A phenylalanine on a helical face of the target lay at the heart of this site, among hydrophobic side chains bordered by aspartates and lysines. The target was a ubiquinol-cytochrome c chaperone domain-containing protein from unclassified Pelagibacteraceae, and the binder was a 126-residue nanobody. All structures and outcomes here were computed, not measured.

Target sequence: MNKIYLNIYNNLIKLTRNKNLYNNNHQDTFYDRMIIFFFHLSFLLKTFKNIESKDDLQKFFDFCIKQLELSIREIGYGDATINKKMKDYINILFSIIDKLDKWELINDIEKKKILSKYINEDKDPEKYLIYFEKYSNFLAKNTFKNLSKDILSL

Starting nanobody: QVQLQESGGGLVAAGGSLRLSCAASGNTLFINGMGWYRQAPGKERELVASISGSGSTNYADSVKGRFTISRDNAKNTVYLAMASLKPEDTAVYYCAANRGGDTDVDYRYESDYNYWGQGTQVTVSS

The two are predicted to dock like this:
């Protein structure tokens, strides 16, 4: 189970490193990559929340949060700062999860507003809408377990 | 969003009992630890009891043996059974939830709870 979670997590990280998801004129920051990862995770959780057991989704979620904490520690922050950042970042993640909950029921204007709220992009969020619609369709065609395979090519 | 709604407060004589309920509604995915805090007039809010997603409990010393926290995960509801009530138990009781944390942790710090109810008054007459 942890091997499956690790493989899915690594595949999400690979998707998050697609340079087309970032502003070409700026260096990608940890925060920028984290937000893009949060969108990938949120669409995955939304897709599988009524398919997978609550316990299994909780374990995968906990695994991902642990990896986020380890990544922040690698930057070199002290324990107090890590705890504060983790609380802030988890709140951001749940804000995204909640806004995506009814994604299929809202129009493209509202979808773009959600993307623009979190993604640090000065331009029209159209490229993110196109990308995440593709990603969401890919998720709908797969099982949760299949996301652990080296077939996460969009 | 998660909304928490307390119920079951009221006026009760010393030595009496009350049962508080707190129902979580909205997008309740990943609600884990839940707890009860209380605040008497002019005092700081204090932990009364906490319960993890897996059922592990913790109690303030002042309520041990008199109060029991429990939960129904299917209903996303936490309960506080209060017995042998004393006038010093008079307070507004707040329900709190941790969302996104570890299911095995009974969170004990106020800052660990990211969702709070509006509170319910418990008044214990002497």

Numbering is sequential along each chain, with no antibody scheme. In the starting model, F30 of the binder's CDR1 loop nestled among target L45, L57, Q58, F61 and that central phenylalanine, F94. R99 in CDR3 lay against F94 and formed a salt bridge with target D98, which also made a hydrogen bond with binder N27.

## Step 1: positions 30, 100 and 115

The variant with F to V at position 30, G to M at position 100 and Y to L at position 115 was predicted to bind less strongly than the starting baseline. It had no reliable pose. Valine may have underfilled the hydrophobic patch that F30 occupied, though the mutations at G100 and Y115, which had only grazed the target, could have contributed.

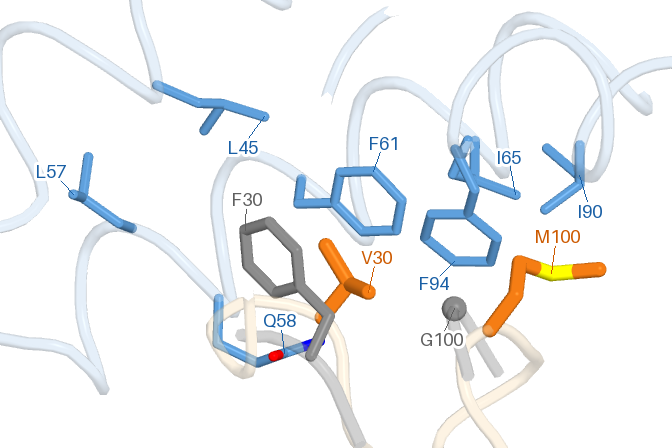
F to V at position 30 and G to M at position 100, with old side chains gray, new ones orange and target residues, including F61 and F94, blue. In every panel, a dashed line is a polar contact in that particular model; a bond that most other predictions lack is treated as absent in the text.

## Step 2: position 105

My reading of the prediction was that V to P at position 105 greatly strengthened binding. Neither side chain at this CDR3 position kept contact with the target. Elsewhere, binder Q1 and G100 gained backbone hydrogen bonds to target D98 and Q58 respectively, and binder D102 settled against Q58. Proline restricts the backbone, so it may have held the loop in a suitable shape. This became the baseline.

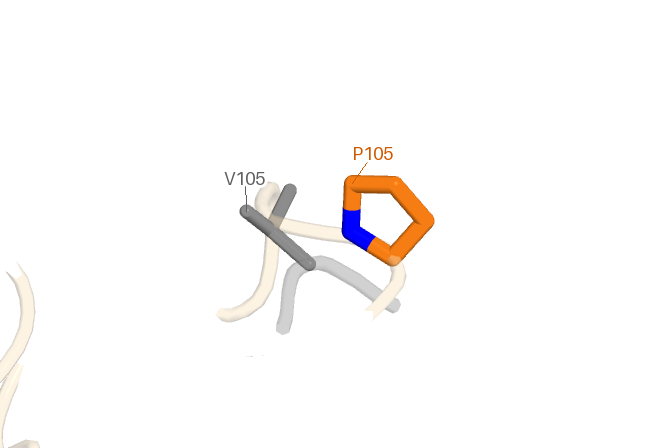
V to P at position 105, with no target residue near enough to draw.

## Step 3: positions 29, 99 and 111

It seemed that L to A at position 29, R to W at position 99 and S to R at position 111 left predicted affinity far lower. The binder could not be placed with confidence, and the baseline stood. Tryptophan lacks the charge that paired R99 with target D98, a plausible cause since L29 and S111 had made little or no contact.

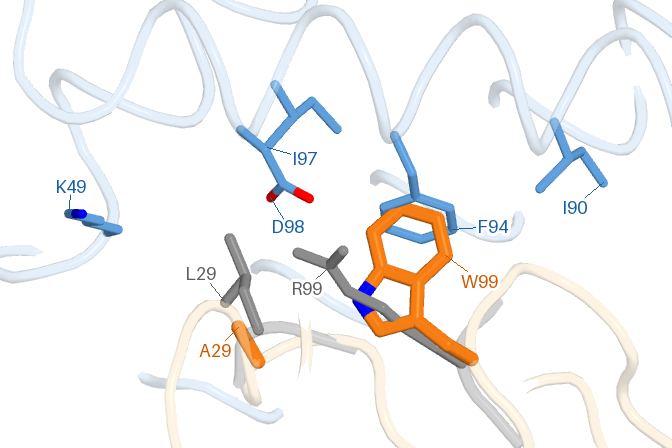
R to W at position 99 and L to A at position 29, laid onto the earlier pose near target K49, F94 and D98.

## Step 4: positions 52, 101 and 102

With S to T at position 52, G to P at position 101 and D to A at position 102, the modelled binder engaged the target more strongly than the baseline did. In CDR3, P101 rested on target F61, I65 and I90, where glycine had only brushed the surface. A102 kept the contact with target Q58 and the backbone hydrogen bond to D62 while removing a negative charge near that aspartate. Either could explain the gain, whereas T52 had no lasting contact. Binder N27 gave up its bond to target D98 and lay against target D101. All three mutations were carried forward.

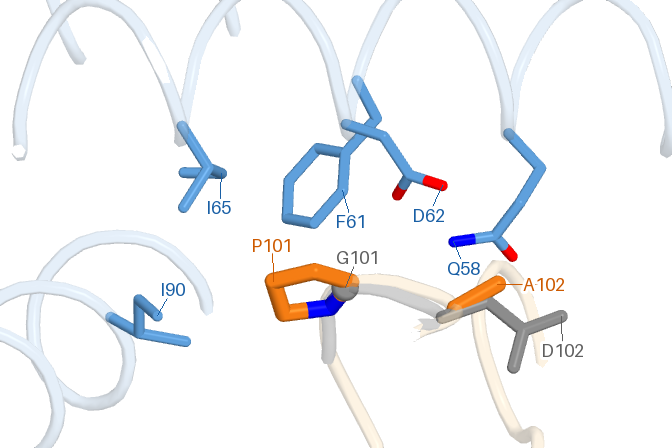
G to P at position 101 and D to A at position 102 beside target Q58, F61, D62, I65 and I90.

## Step 5: positions 30, 32, 99 and 100

Following F to I at position 30, N to T at position 32, R to H at position 99 and G to M at position 100, the complex showed severely impaired predicted binding. No dependable pose emerged, and the set was dropped. Isoleucine lacks the broad ring of F30, and histidine, short and mostly neutral, would probably pair poorly with target D98.

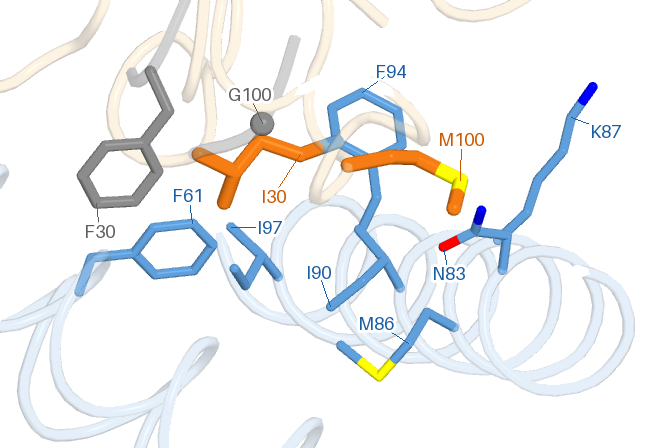
F to I at position 30 and G to M at position 100 with target F61, K87, I90 and F94.

## Step 6: positions 29, 30 and 99

Here L to P at position 29, F to M at position 30 and R to K at position 99 were examined. Predicted binding was greatly diminished, with no settled pose, so the baseline stayed. Methionine kept the hydrophobic character of F30 and lysine the charge of R99, suggesting that shape mattered too, unless proline had distorted CDR1.

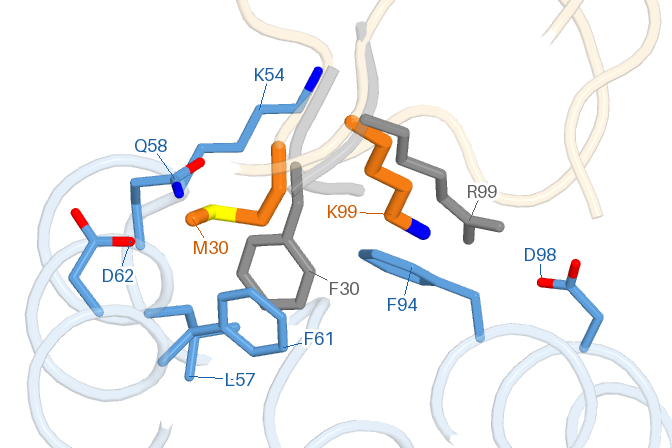
F to M at position 30 and R to K at position 99, overlaid on the earlier pose near target F61, F94 and D98.

## Step 7: positions 53, 104, 109 and 115

The variant with G to S at position 53, D to N at position 104, Y to R at position 109 and Y to L at position 115 was predicted to bind more strongly. None of the new residues held a steady contact, and the light touch of Y115 on target F94 and D98 disappeared. Binder L29 now leaned on target L57, but the contacts did not reveal which mutation helped. All four entered the baseline.

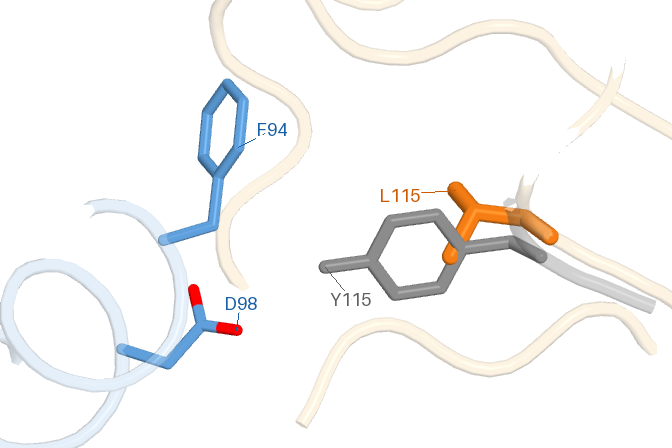
Y to L at position 115 near target F94 and D98.

## Step 8: positions 27, 30 and 101

My guess from the model was that N to S at position 27, F to Y at position 30 and P to A at position 101 sharply weakened binding. The pose was uncertain, and none was kept. Tyrosine would bring a hydroxyl into a largely nonpolar patch, alanine would cover less of target F61, I65 and I90, and serine might not reach target D101.

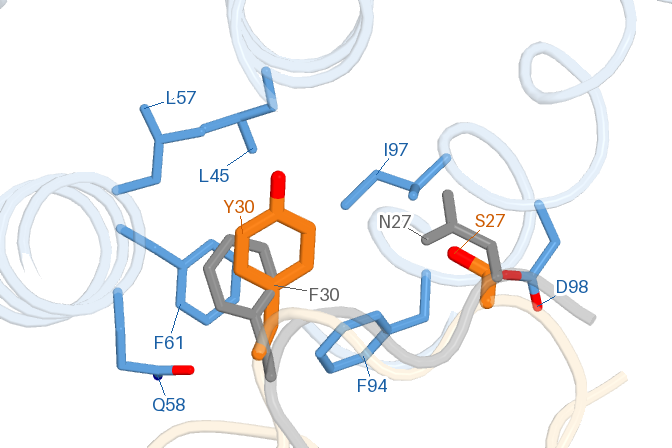
F to Y at position 30 and N to S at position 27 with target L45, L57, F61 and F94.

## Step 9: positions 29, 30, 99 and 100

It appeared that L to E at position 29, F to L at position 30, R to N at position 99 and G to R at position 100 left computed affinity much lower. The variant found no convincing placement and was discarded. It put a charge where L29 had met target L57 and removed both the F30 ring and the R99 charge, so several causes were possible.

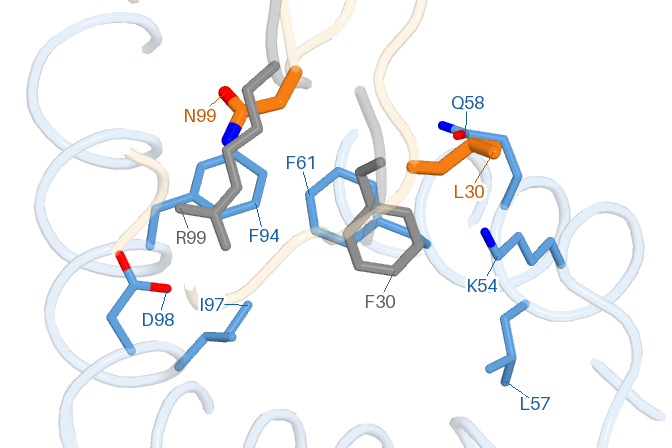
F to L at position 30 and R to N at position 99, superposed on the earlier pose near target F61, F94 and D98.

## Step 10: positions 27, 29, 99 and 100

With N to D at position 27, L to F at position 29, R to S at position 99 and G to A at position 100, the modelled binder engaged the target far less strongly than the baseline, which was retained. The pose was unresolved even with F30 intact. Serine could not replace the salt bridge to target D98, and binder D27 may have been repelled by target D101.

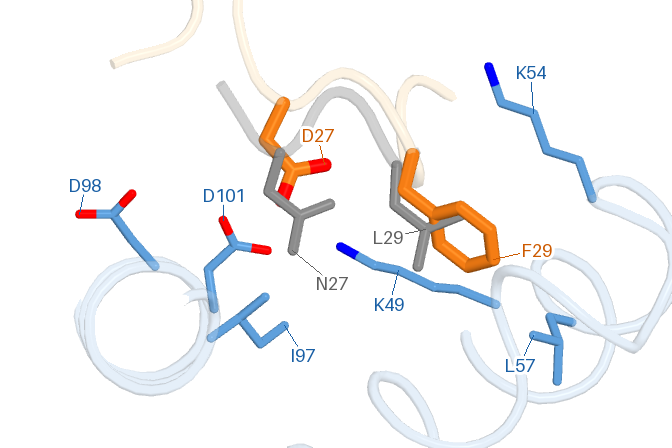
L to F at position 29 and N to D at position 27 near target K49, L57, D98 and D101.

## Step 11: positions 30, 32, 99 and 102

Following F to S at position 30, N to T at position 32, R to I at position 99 and A to Q at position 102, predicted binding was heavily impaired. No clear arrangement formed, and the baseline held. Losing both F30 and R99 from around target F94 was a likely reason, although neither mutation was isolated.

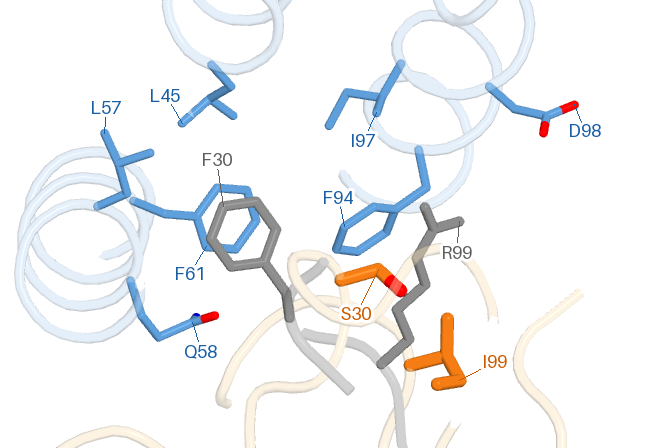
F to S at position 30 and R to I at position 99 with target L45, F61, F94 and D98.

## Step 12: positions 29, 99 and 100

This step examined L to V at position 29, R to I at position 99 and G to M at position 100. Computed binding was much diminished, without a trustworthy pose, and the mutations were set aside. Isoleucine could not pair with target D98, and a side chain on G100 may have disturbed its backbone hydrogen bond to target Q58.

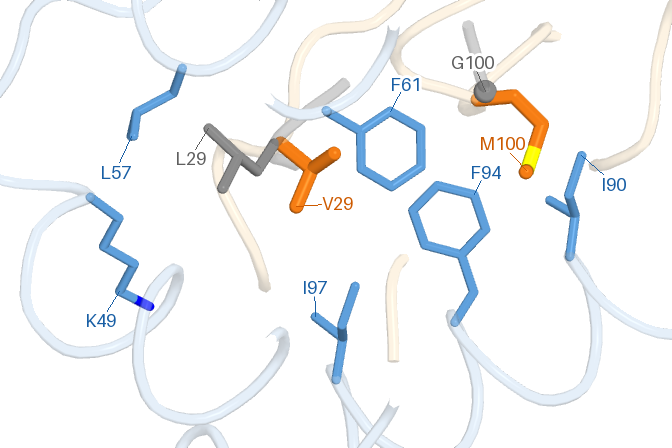
G to M at position 100 and L to V at position 29, placed on the earlier pose near target L57, F61, I90 and F94.

## Step 13: positions 27, 32 and 99

The variant with N to S at position 27, N to F at position 32 and R to T at position 99 was predicted to bind far less strongly. Its placement was doubtful, and it was not adopted. Threonine removed the charge facing target D98, while phenylalanine added bulk where N32 had just skimmed target Q58. Either may have hurt.

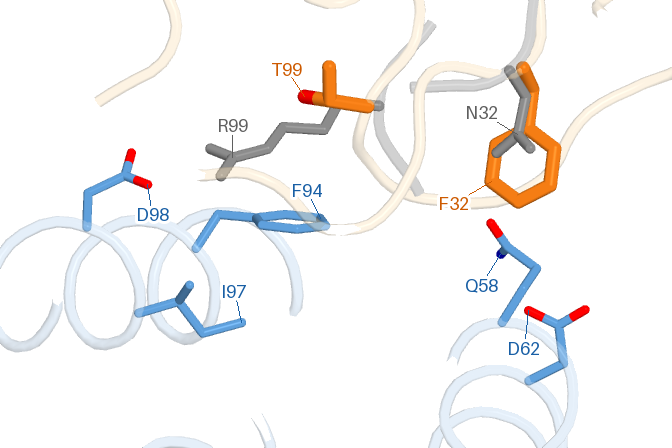
N to F at position 32 and R to T at position 99, laid over the earlier pose near target Q58, D62, F94 and D98.

## Step 14: position 52

My reading was that T to S at position 52 left predicted binding about unchanged. Neither residue at this CDR2 position made a lasting contact, and the baseline kept threonine. The reversion suggested that the gain in step 4 had come from binder position 101, 102 or both.

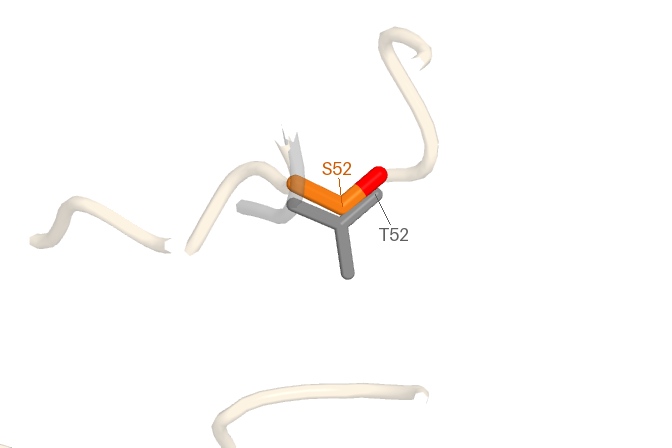
T to S at position 52, with no target residue within drawing range.

## Step 15: positions 27, 30, 99 and 102

It seemed that N to D at position 27, F to L at position 30, R to Q at position 99 and A to P at position 102 left predicted affinity far lower. The binder shifted. L30 still met target F61 and F94 but no longer L45 or L57, Q99 had no stable partner, and P102, lacking an amide hydrogen, made no backbone bond to target D62. Binder P101 also left target F61 and I65. New CDR1 hydrogen bonds to target Q58 apparently did not compensate, and the baseline remained.

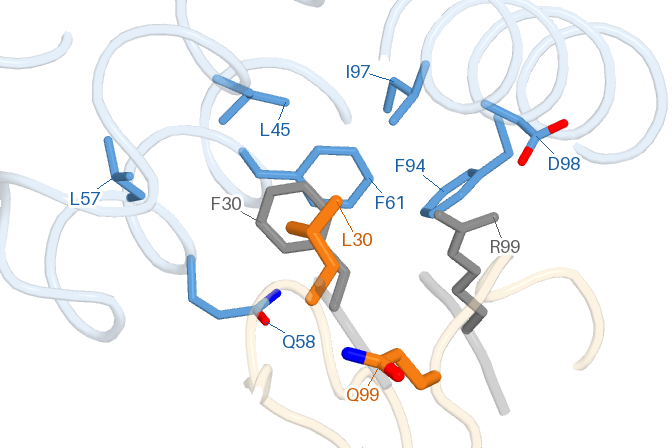
F to L at position 30 and R to Q at position 99 with target L57, Q58, F61, F94 and D98.

## Step 16: position 99

With R to Y at position 99 alone, the modelled binder engaged the target far less strongly than the baseline did, and it was rejected. No reliable pose remained. A ring might in principle stack on target F94, but tyrosine is bulky and offers no charge to target D98, which may explain the loss.

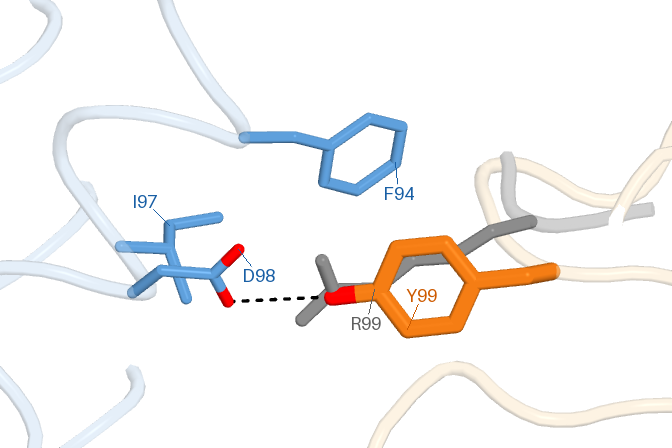
R to Y at position 99 beside target F94, I97 and D98.

## Step 17: position 99

Following R to K at position 99, the complex showed impaired predicted binding, and the baseline kept arginine. Lysine still lay against target F94 but lost the salt bridge to D98. Binder N27 let go of target D101, and binder L29 moved from target L57 to K49. Positive charge alone was apparently insufficient without arginine's reach and flat, hydrogen-bonding guanidinium group.

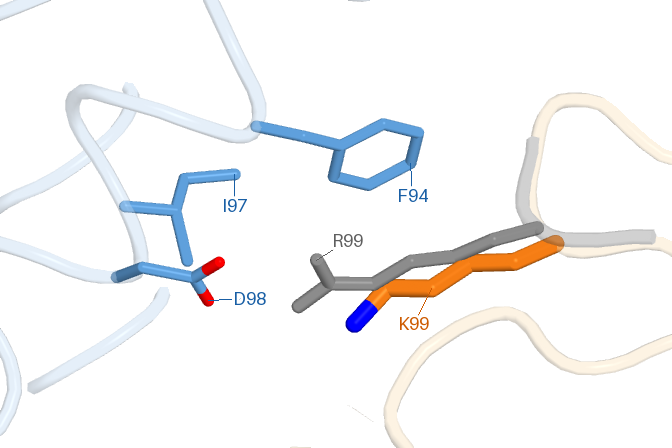
R to K at position 99 beside target F94, I97 and D98.

## What the predictions favored

The best design was the baseline from step 7, combining the mutations of steps 2, 4 and 7. It had a confidently modelled interface and was predicted to bind far better than the start.

Final nanobody: QVQLQESGGGLVAAGGSLRLSCAASGNTLFINGMGWYRQAPGKERELVASITSSGSTNYADSVKGRFTISRDNAKNTVYLAMASLKPEDTAVYYCAANRGPATNPDYRRESDYNLWGQGTQVTVSS

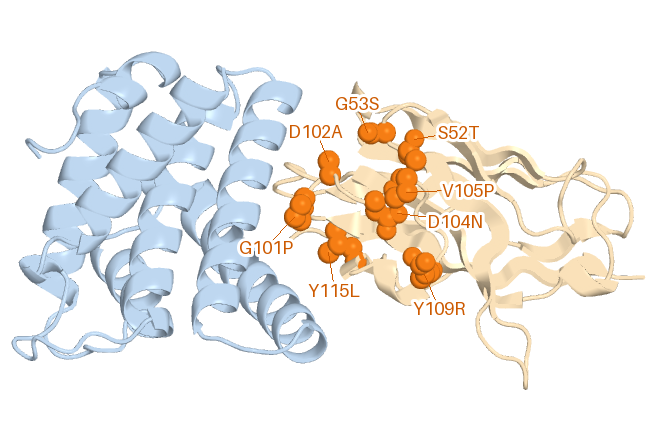
The whole final complex, with the target pale blue, the binder pale orange and side chains that differ from the start as orange spheres.

The predictions favored a binder anchored by phenylalanine at position 30, against target L45, L57, Q58, F61 and F94, and arginine at position 99, spanning target F94 and D98. Single mutations supported the arginine directly. Every variant lacking F30 also fared worse, but always with other mutations present.

Around these anchors, the favored CDR3 had glycine at 100 bonding through its backbone to target Q58, proline at 101 covering target F61, I65 and I90, and a small, uncharged alanine at 102 beside target D62. Proline at 105 helped without a steady contact of its own. In CDR1, polar N27 met target D101 and hydrophobic L29 met target L57.

The predictions argued against replacing R99, even with lysine. Less directly, they discouraged altering the F30 ring, adding a side chain at binder position 100, or placing acidic residues next to the target's aspartates.